The target was 4-hydroxy-4-methyl-2-oxoglutarate aldolase from bacteria.

Target sequence: MPPATADLCDAHSDVVKVCQTLFRSFGQVAAFHGPIRTLSVLDDNALVRQTLERPGQGAVLVVNGGGSLKRALVGDNLAKLAIDNGWAGIVVHGAVRDTAVINTMNVGVKALGTVPLRADRDAIGEIDIPTAFGGVIFTPGDWLYADEDGLIVSPHRLHD

Starting antibody Fv, numbered sequentially along each chain: VH: QVQLQQSGPRLVRPSQTLSLTCAISGDSVSRRLGSWSWIRQSPSRGLEWLGRTRLGSKWFNDYAVSVKSRITVNPDTSRNQFTLQLNSVTPEDTALYYCARPLKVGGVDYGSVFGYWGQGTLVTVSS VL: QSALTQPASVSGSPGQSITISCTGTSSDVGRMNFLNWYQQHPDKAPKVLLYEVSIRLSGVSSRFSGSKSGNTASLTISGLQAEDQADYHCSSWGPYGTLVFGGGTKLTVL

Backbone model:
């Protein structure tokens, strides 16, 4: 059973950092956690696809799109890649699309919102660089826990 | 052909500020999503990452805990360079200092690994 | 939270295989996925050999290979040659946006 973020905050207040971004949740998986992997992109999702094609090994992919709502960084095909390749979830500082389909899938996606326009595919960005939004820094190899109440990060695994 | 050229004094007295500059050619310090680091090397500590400046929605800095209270890394967009300032130095700050940026493969930066390094500047801290 | 631990030195004879380890803590399991290896000859800056555990940079000999098990990464050099005599460093992400190097390993070719 995934740990509740409220309980983790109560037990580990000295190390947890709470992301203050207001996310919308998509997909059937409301709660997810794992080691962090990051991308920094702007309106371009070629690196998002390339990363999700690799084995996720239970990691959470944090996609920092700079908060842009101009183009969707994740659609149903990329959400399927996350499932097929063992990713625990996707957090998008930006927009997604195909949400009617994503919401039927056994995947966890958090995003700022939706937009029907697809991203560019120029493969521009940075992979596995610490990135910041919502008042927290997302560092590759740190831990992320997300559920209905929010999203927290920690330098250590907080659950058994 | 990215090149990083370092400059700065090689002798600094204790309690003073160590200042180094890294000039960039073949790339831009203000490149979108760019990241620029300082690393030092000494016999007692080996390689030690000190900090970076990086451009996201604005300029951000990340610093190693060991130097966080004394370090500043700044971009200089007008001269296409970035700098290191390390305050209140002691003889333990004697080291070979490098500037560096992430490896790029196929248009992608790999931020945990440095593919481009300056020539190194040996800075001695002594009276 | 913790430094990456490497042996201070290793040695081997030409033609042999040697392995250099780089060990984090058990809480570093996710960070070990980003483990990198550098080679450094005297008076030169470090040069990337491998990144993300096992990916060789273009131009690096296939004699160099990388692997990981748990919180330990390994660099293996097969068919050891005199020019392999150098310092070898591992690195990865640290907590909260920091980056860490191992203490370094001096390889001597006898």
């Amino acid at each position: 059973m995934p740990p509740a973020t409220a309980d983790l905050c109560d037990a580990h207040s000295d190390v947890v950092k709470v992301c203050q971004t207001l996310f919308r949740s998509f997909g059937q998986v409301a709660a997810f956690h794992g080691p962090i992997r990051t991308l920094s992109v702007l309106d371009d999702n070629a690196l998002v696809r390339q990363t999700l094609e690799r084995p996720g090994q239970g990691a959470v992919l944090v996609v920092n799109g700079g908060g842009s709502l101009k183009r969707a960084l994740v659609g149903d095909n990329l959400a399927k890649l996350a499932i097929d390749n063992g990713w625990a979830g996707i957090v998008v500082h930006g927009a997604v699309r195909d949400t009617a389909v994503i919401n039927t899938m056994n995947v966890g996606v958090k995003a700022l919102g939706t937009v029907p326009l697809r991203a560019d595919r120029d493969a521009i960005g940075e992979i596995d660089i610490p990135t910041a939004f919502g008042g927290v820094i997302f560092t590759p190899g740190d831990w992320l826990y997300a559920d209905e109440d929010g999203l927290i990060v920690s330098p250590h695994r907080l659950h058994d | 052909q990215v090149q990083l050229q370092q400059s700065g004094p090689r002798l600094v007295r204790p309690s003073q500020t160590l200042s180094l500059t890294c000039a960039i050619s073949g790339d831009s310090v203000s490149r979108r999503l760019g990241s620029w680091s300082w690393i030092r090397q000494s016999p007692s500590r080996g390689l030690e990452w000190l900090g970076r400046t990086r451009l996201g929605s604005k300029w951000f800095n990340d610093y190693a805990v060991s130097v966080k209270s004394r370090i500043t890394v700044n971009p200089d967009t007008s001269r296409n360079q970035f700098t290191l300032q390390l305050n209140s130095v002691t003889p333990e700050d004697t080291a070979l200092y490098y500037c560096a940026r992430p490896l790029k493969v196929g248009g992608v930066d790999y931020g945990s690994v440095f593919g481009y390094w300056g020539q190194g500047t040996l800075v001695t801290v002594s009276s | 939270q913790s430094a990456l631990t490497q042996p201070a030195s290793v040695s081997g004879s030409p033609g042999q295989s040697i392995t250099i380890s780089c060990t984090g803590t058990s809480s570093d399991v996710g960070r070990m996925n980003f483990l990198n290896w550098y080679q450094q000859h005297p008076d030169k800056a470090p040069k990337v050999l491998l990144y993300e555990v096992s990916i060789r940079l273009s131009g690096v000999s296939s004699r160099f290979s990388g692997s990981k098990s748990g919180n330990t990464a390994s660099l293996t050099i097969s068919g050891l040659q005199a020019e392999d005599q150098a310092d070898y460093h591992c690195s990865s992400w640290g907590p909260y946006g920091t980056l860490v190097f191992g203490g370094g390993t001096k390889l001597t070719v006898l």

All structures and outcomes below were predicted by computer, and none was tested experimentally.

## Round 1: VL F34Y

VL F34Y was predicted to weaken binding. In CDR-L1, VL Phe34 had rested against target Arg37, Asp128 and Pro140. Tyrosine added only a hydroxyl, yet the variant could not be placed reliably on the target, leaving the cause unclear. The starting design remained the parent sequence.

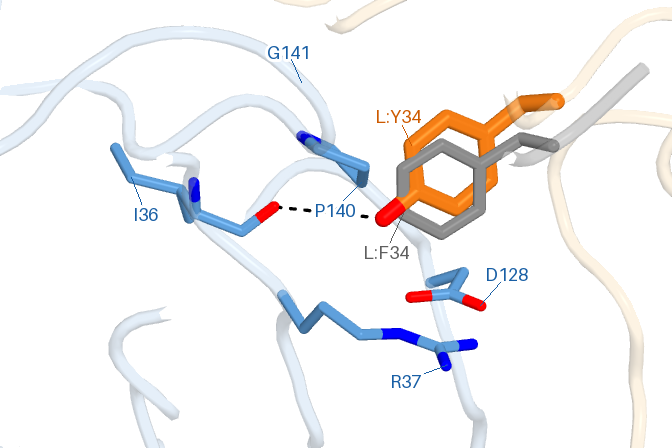
VL F34Y near target Arg37, Asp128 and Pro140, with the old side chain gray, the new one orange and target residues blue. In every panel, a dashed line is a polar contact in that particular model; the discussion ignores those that don't recur across predictions.

## Round 2: VH D109F

VH D109F left predicted binding about the same and was not kept. In CDR-H3, VH Asp109 had sat near the similarly charged target Glu126. Phenylalanine packed against that glutamate and preserved a backbone hydrogen bond with target Ile127, but removing the charge brought no evident benefit here.

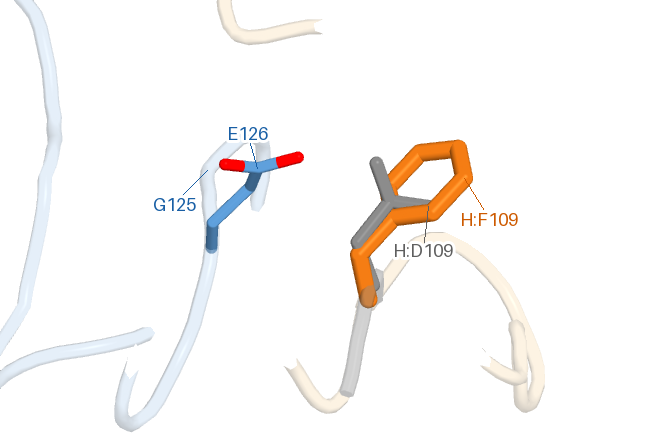
VH D109F beside target Gly125 and Glu126.

## Round 3: VH G107P

Predicted binding was weaker with VH G107P, which was discarded. VH Gly107 had only grazed target Ala123, and the proline variant had no dependable pose. Proline restricts the backbone, so it may have disturbed the shape of CDR-H3.

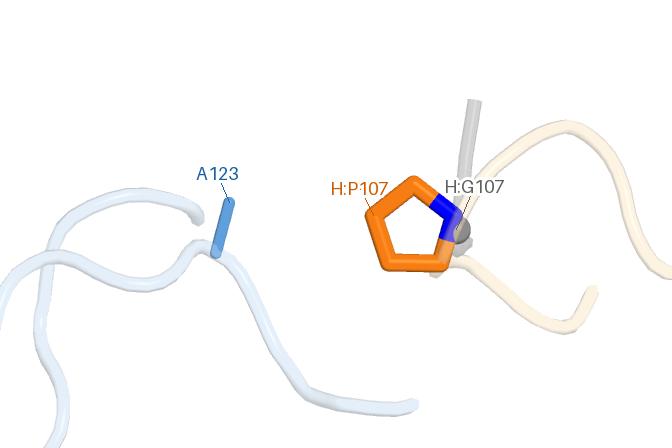
VH G107P near target Ala123.

## Round 4: VH Y110T

VH Y110T was predicted to impair binding, so the parent sequence stood. VH Tyr110 had lain against target Ile127. The variant's placement was uncertain, but threonine may have been too small to cover that hydrophobic side chain.

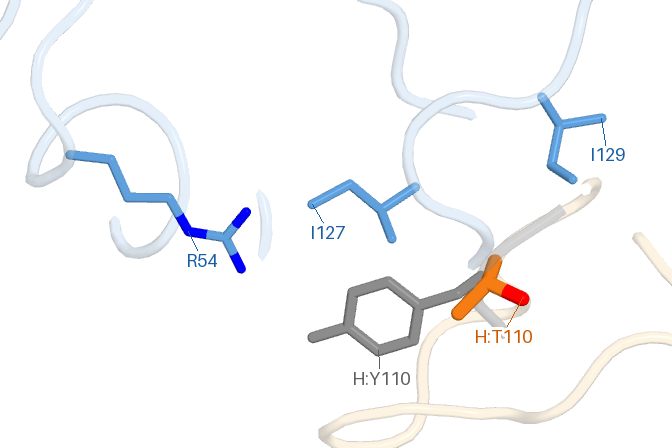
VH Y110T overlaid on the parent's pose, with target Arg54, Ile127 and Ile129.

## Round 5: VL G30D

VL G30D was predicted to strengthen binding and entered the parent sequence. In CDR-L1, VL Gly30 had made scant contact with target Pro35 and Gly141. Aspartate packed against target Pro35 and Trp143 and hydrogen-bonded to the tryptophan, probably using a surface that glycine could not reach.

Elsewhere, VH Arg52 and VH Arg54 gained contacts with target Pro130, while VH Leu33 lost its packing against target Glu126.

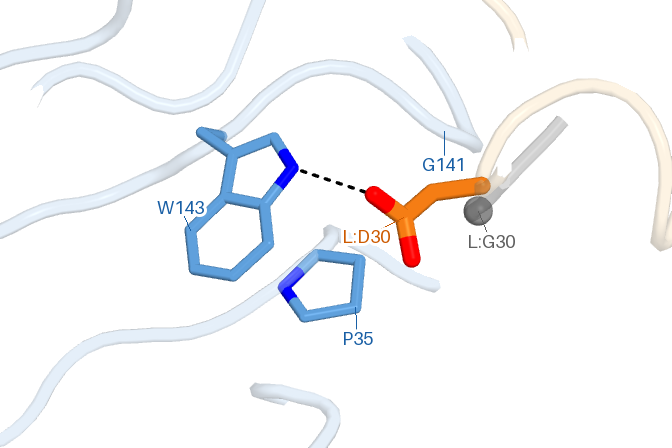
VL G30D with target Pro35, Gly141 and Trp143.

## Round 6: VL F34Y

VL F34Y, now tried alongside VL Asp30, was predicted to improve binding and was carried forward. The ring still met target Arg37 and Asp128, and exchanged target Pro140 for Gly141. It also gained a hydrogen bond to the backbone of target Ile36, presumably through its hydroxyl. The contrast with round 1 showed that a mutation's effect can depend on the sequence around it.

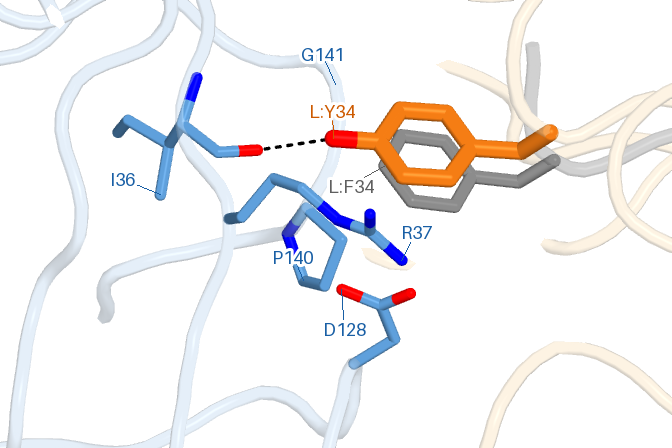
VL F34Y among target Ile36, Arg37, Asp128, Pro140 and Gly141.

## Round 7: VH R54N

With VH R54N, predicted binding was weaker, and the arginine stayed. From CDR-H2, VH Arg54 had packed against target Ile129 and Pro130 and hydrogen-bonded to the proline's backbone. Asparagine merely brushed target Ile129, suggesting that it was too short to maintain those contacts.

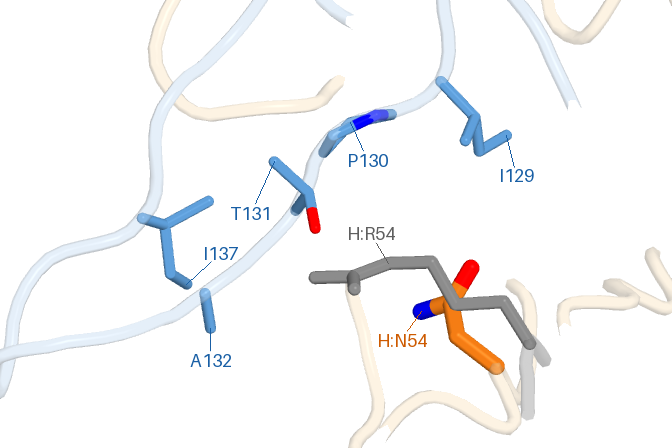
VH R54N near target Ile129 and Pro130.

## Round 8: VH Y110E

VH Y110E was predicted to weaken binding greatly and was rejected. In this parent sequence, VH Tyr110 had both covered target Ile127 and hydrogen-bonded to target Arg54. Glutamate might in principle have paired with that arginine, but no reliable pose emerged. Together with the threonine result, this suggested that the large aromatic side chain mattered.

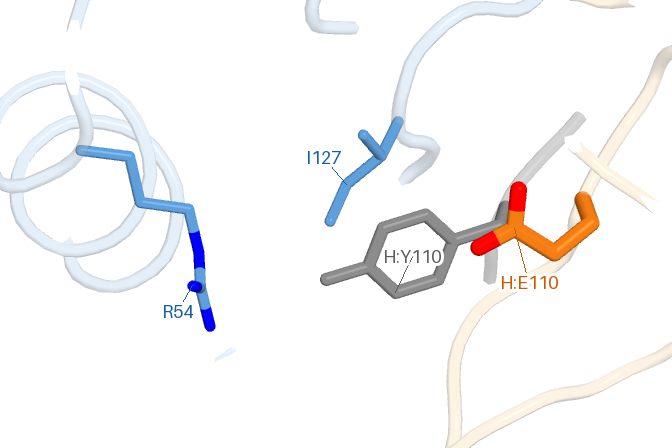
VH Y110E with target Arg54 and Ile127.

## Round 9: VH D109Y and VL G97R

Together, VH D109Y and VL G97R were predicted to impair binding, and neither was kept. VH Tyr109 removed the like charge near target Glu126, retained the backbone hydrogen bond with target Ile127 and added one with target Gly125. In CDR-L3, VL Arg97 pressed against target Pro130, Ile137 and Thr139, where glycine had made little contact.

However, VH Leu33 lost target Ser40 and Val41, and VH Ser35 lost its hydrogen bond to target Glu126. Neither mutation was tried alone, so their effects could not be separated.

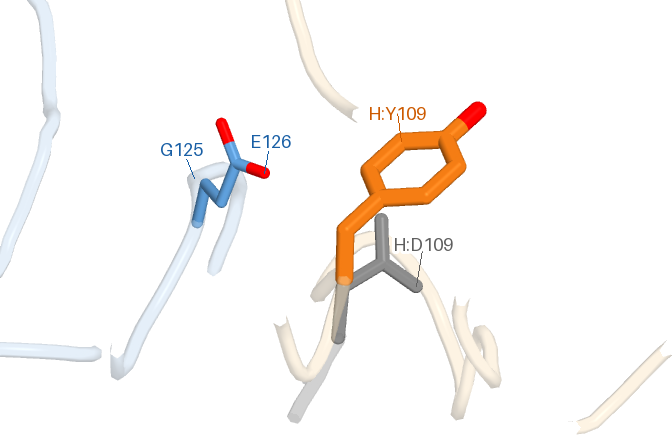
VH D109Y beside target Gly125 and Glu126.

## Round 10: VL E52D

Predicted binding was weaker after VL E52D, leaving the parent sequence unchanged. Like glutamate, the shorter aspartate in CDR-L2 formed salt bridges with target Arg37 and Arg54 and lay near target Asp128. Some VH contacts shifted around target Val41, Glu126 and Ile129, but the local contacts did not explain the result.

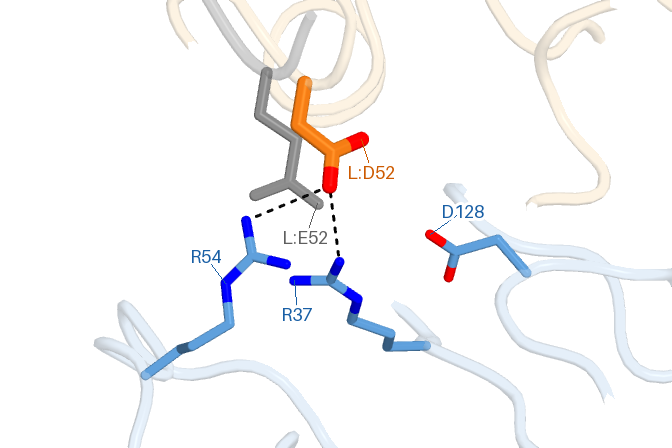
VL E52D with target Arg37, Arg54 and Asp128.

## Round 11: VH S35Y and VL N33Y

The pair VH S35Y and VL N33Y was predicted to weaken binding and was dropped. VH Tyr35 traded serine's hydrogen bond to target Glu126 for packing against target Glu126 and Ile129 and a hydrogen bond to the backbone of target Pro130. VL Tyr33 packed against and hydrogen-bonded to target Gln57, which asparagine had hardly reached.

Meanwhile, VH Arg52 lost target Ile129 and VH Arg54 lost its bond to target Pro130. Some new contacts may thus have simply displaced existing ones, although neither mutation could be blamed individually.

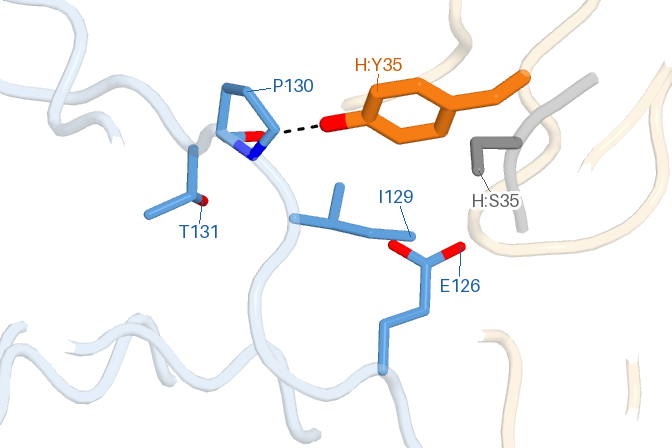
VH S35Y near target Glu126, Ile129 and Pro130.

## Round 12: VH R54F

VH R54F was predicted to impair binding severely and was set aside. The variant could not be positioned with confidence. A phenylalanine side chain cannot donate the hydrogen bond that arginine had made to the backbone of target Pro130. Taken with round 7, this suggested that the position needed both reach and a polar tip.

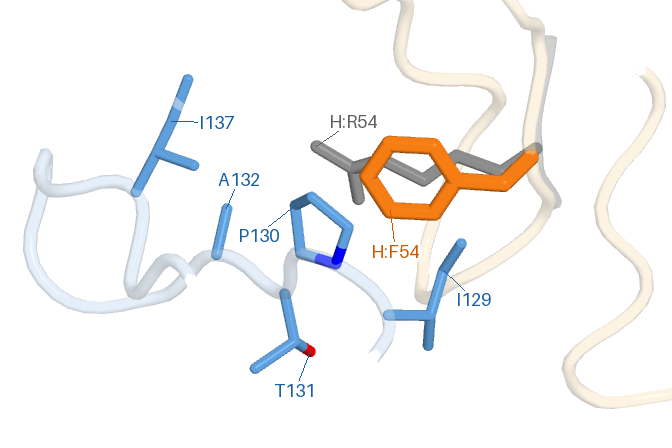
VH R54F overlaid on the parent's pose, with target Ile129 and Pro130.

## Round 13: VH D109F

On the current parent sequence, VH D109F made predicted binding much stronger and was adopted. Phenylalanine packed against target Glu126 without aspartate's like charge, and its backbone hydrogen-bonded to target Gly125 as well as Ile127. VH Gly34 and VL Trp93 gained hydrogen bonds to target Glu126 and Asp128, respectively. VH Leu33 lost target Ser40 and Val41, and VH Ser35 lost its bond to target Glu126.

Relief of repulsion and better backbone pairing plausibly helped. Because the mutation had been neutral in round 2, its benefit appeared to depend on one or both VL mutations adopted since.

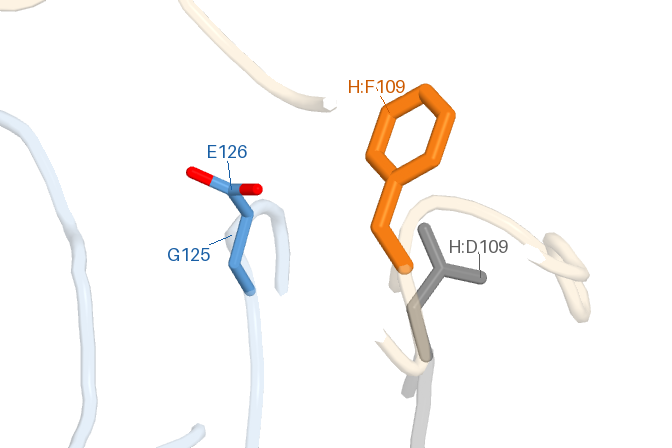
VH D109F with target Gly125 and Glu126.

## Round 14: VL P95K

Predicted binding was far weaker with VL P95K, so proline was retained. Both residues packed against target Pro155, but neighboring VL Tyr96 lost target Ile137 and Ser154, and VH Leu33 lost target Glu126. Proline's rigidity may have held CDR-L3 in a shape that seated the tyrosine.

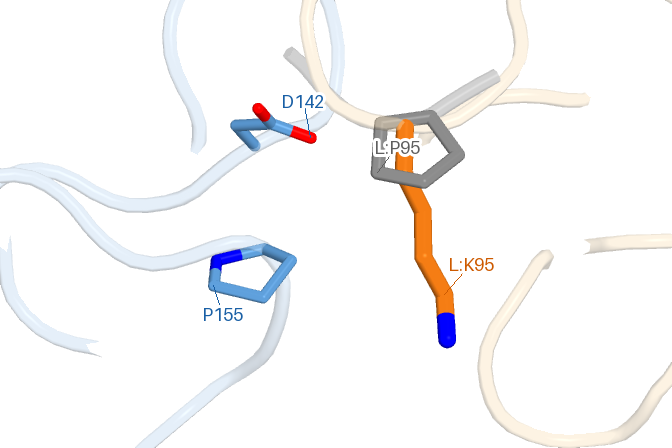
VL P95K near target Asp142 and Pro155.

## Round 15: VH L33F and VL Y34S

Combining VH L33F with VL Y34S was predicted to improve binding, and both were kept. In CDR-H1, VH Phe33 retained leucine's contacts with target Gly125 and Glu126 and extended to target Ser40, Val41 and Ile124. VL Ser34 gave up tyrosine's packing and its bond to target Ile36, hydrogen-bonding to target Asp128 instead.

VH Arg32 also gained contact with target Leu42, while VL Glu52 lost its salt bridge to target Arg37. The broader packing, the new hydrogen bond or both could have accounted for the gain.

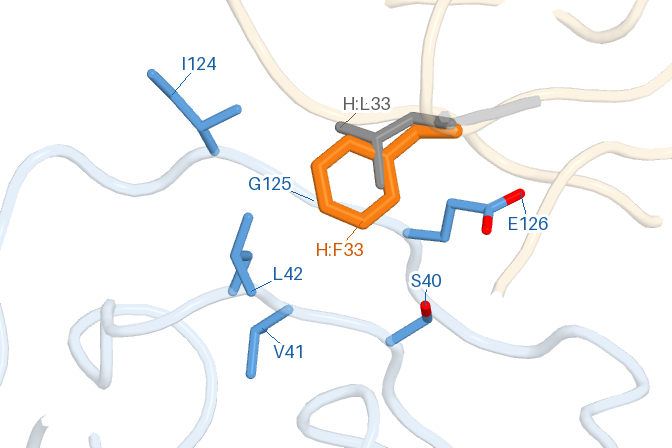
VH L33F among target Ser40, Val41, Ile124, Gly125 and Glu126.

## What the predictions favored

The best design carried VH L33F, VH D109F, VL G30D and VL F34S, and its predicted binding was far stronger than that of the starting design.

Final sequence: VH: QVQLQQSGPRLVRPSQTLSLTCAISGDSVSRRFGSWSWIRQSPSRGLEWLGRTRLGSKWFNDYAVSVKSRITVNPDTSRNQFTLQLNSVTPEDTALYYCARPLKVGGVFYGSVFGYWGQGTLVTVSS VL: QSALTQPASVSGSPGQSITISCTGTSSDVDRMNSLNWYQQHPDKAPKVLLYEVSIRLSGVSSRFSGSKSGNTASLTISGLQAEDQADYHCSSWGPYGTLVFGGGTKLTVL

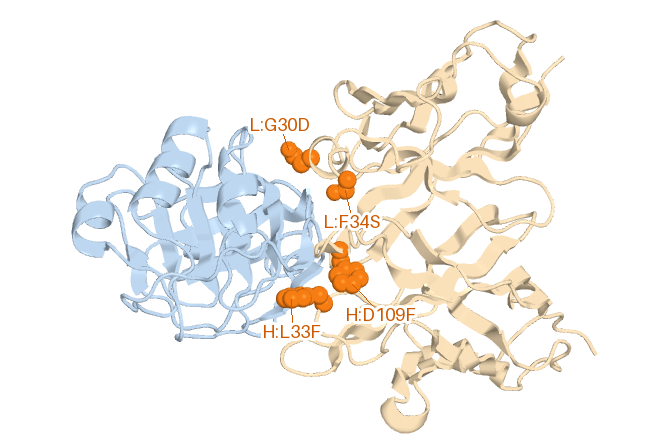
The final complex, with the target pale blue, the binder pale orange and side chains that differ from the start as orange spheres.

On the VH side, the predictions favored hydrophobic packing and backbone pairing along target Ile124 to Ile127. VH Phe33 and VH Val108 supplied the packing, while VH Gly107 and an uncharged VH Phe109 paired with the target backbone. On the VL side, they favored aromatic VL Trp93 over target Asp128 to Pro130, and VL Tyr96, beside a rigid VL Pro95, against target Pro155. Positively charged VL Arg31 paired with target Asp142, and VL Asp30 reached target Pro35. VL position 34 accepted tyrosine or serine, depending on the accompanying mutations.

The predictions argued against proline at VH 107, lysine at VL 95, shortening VL Glu52, and giving up the long, polar VH Arg54 or aromatic VH Tyr110, although those last two were not prominent contacts in the final model. Added bulk was favored only in some settings, and more contacts alone did not ensure stronger predicted binding.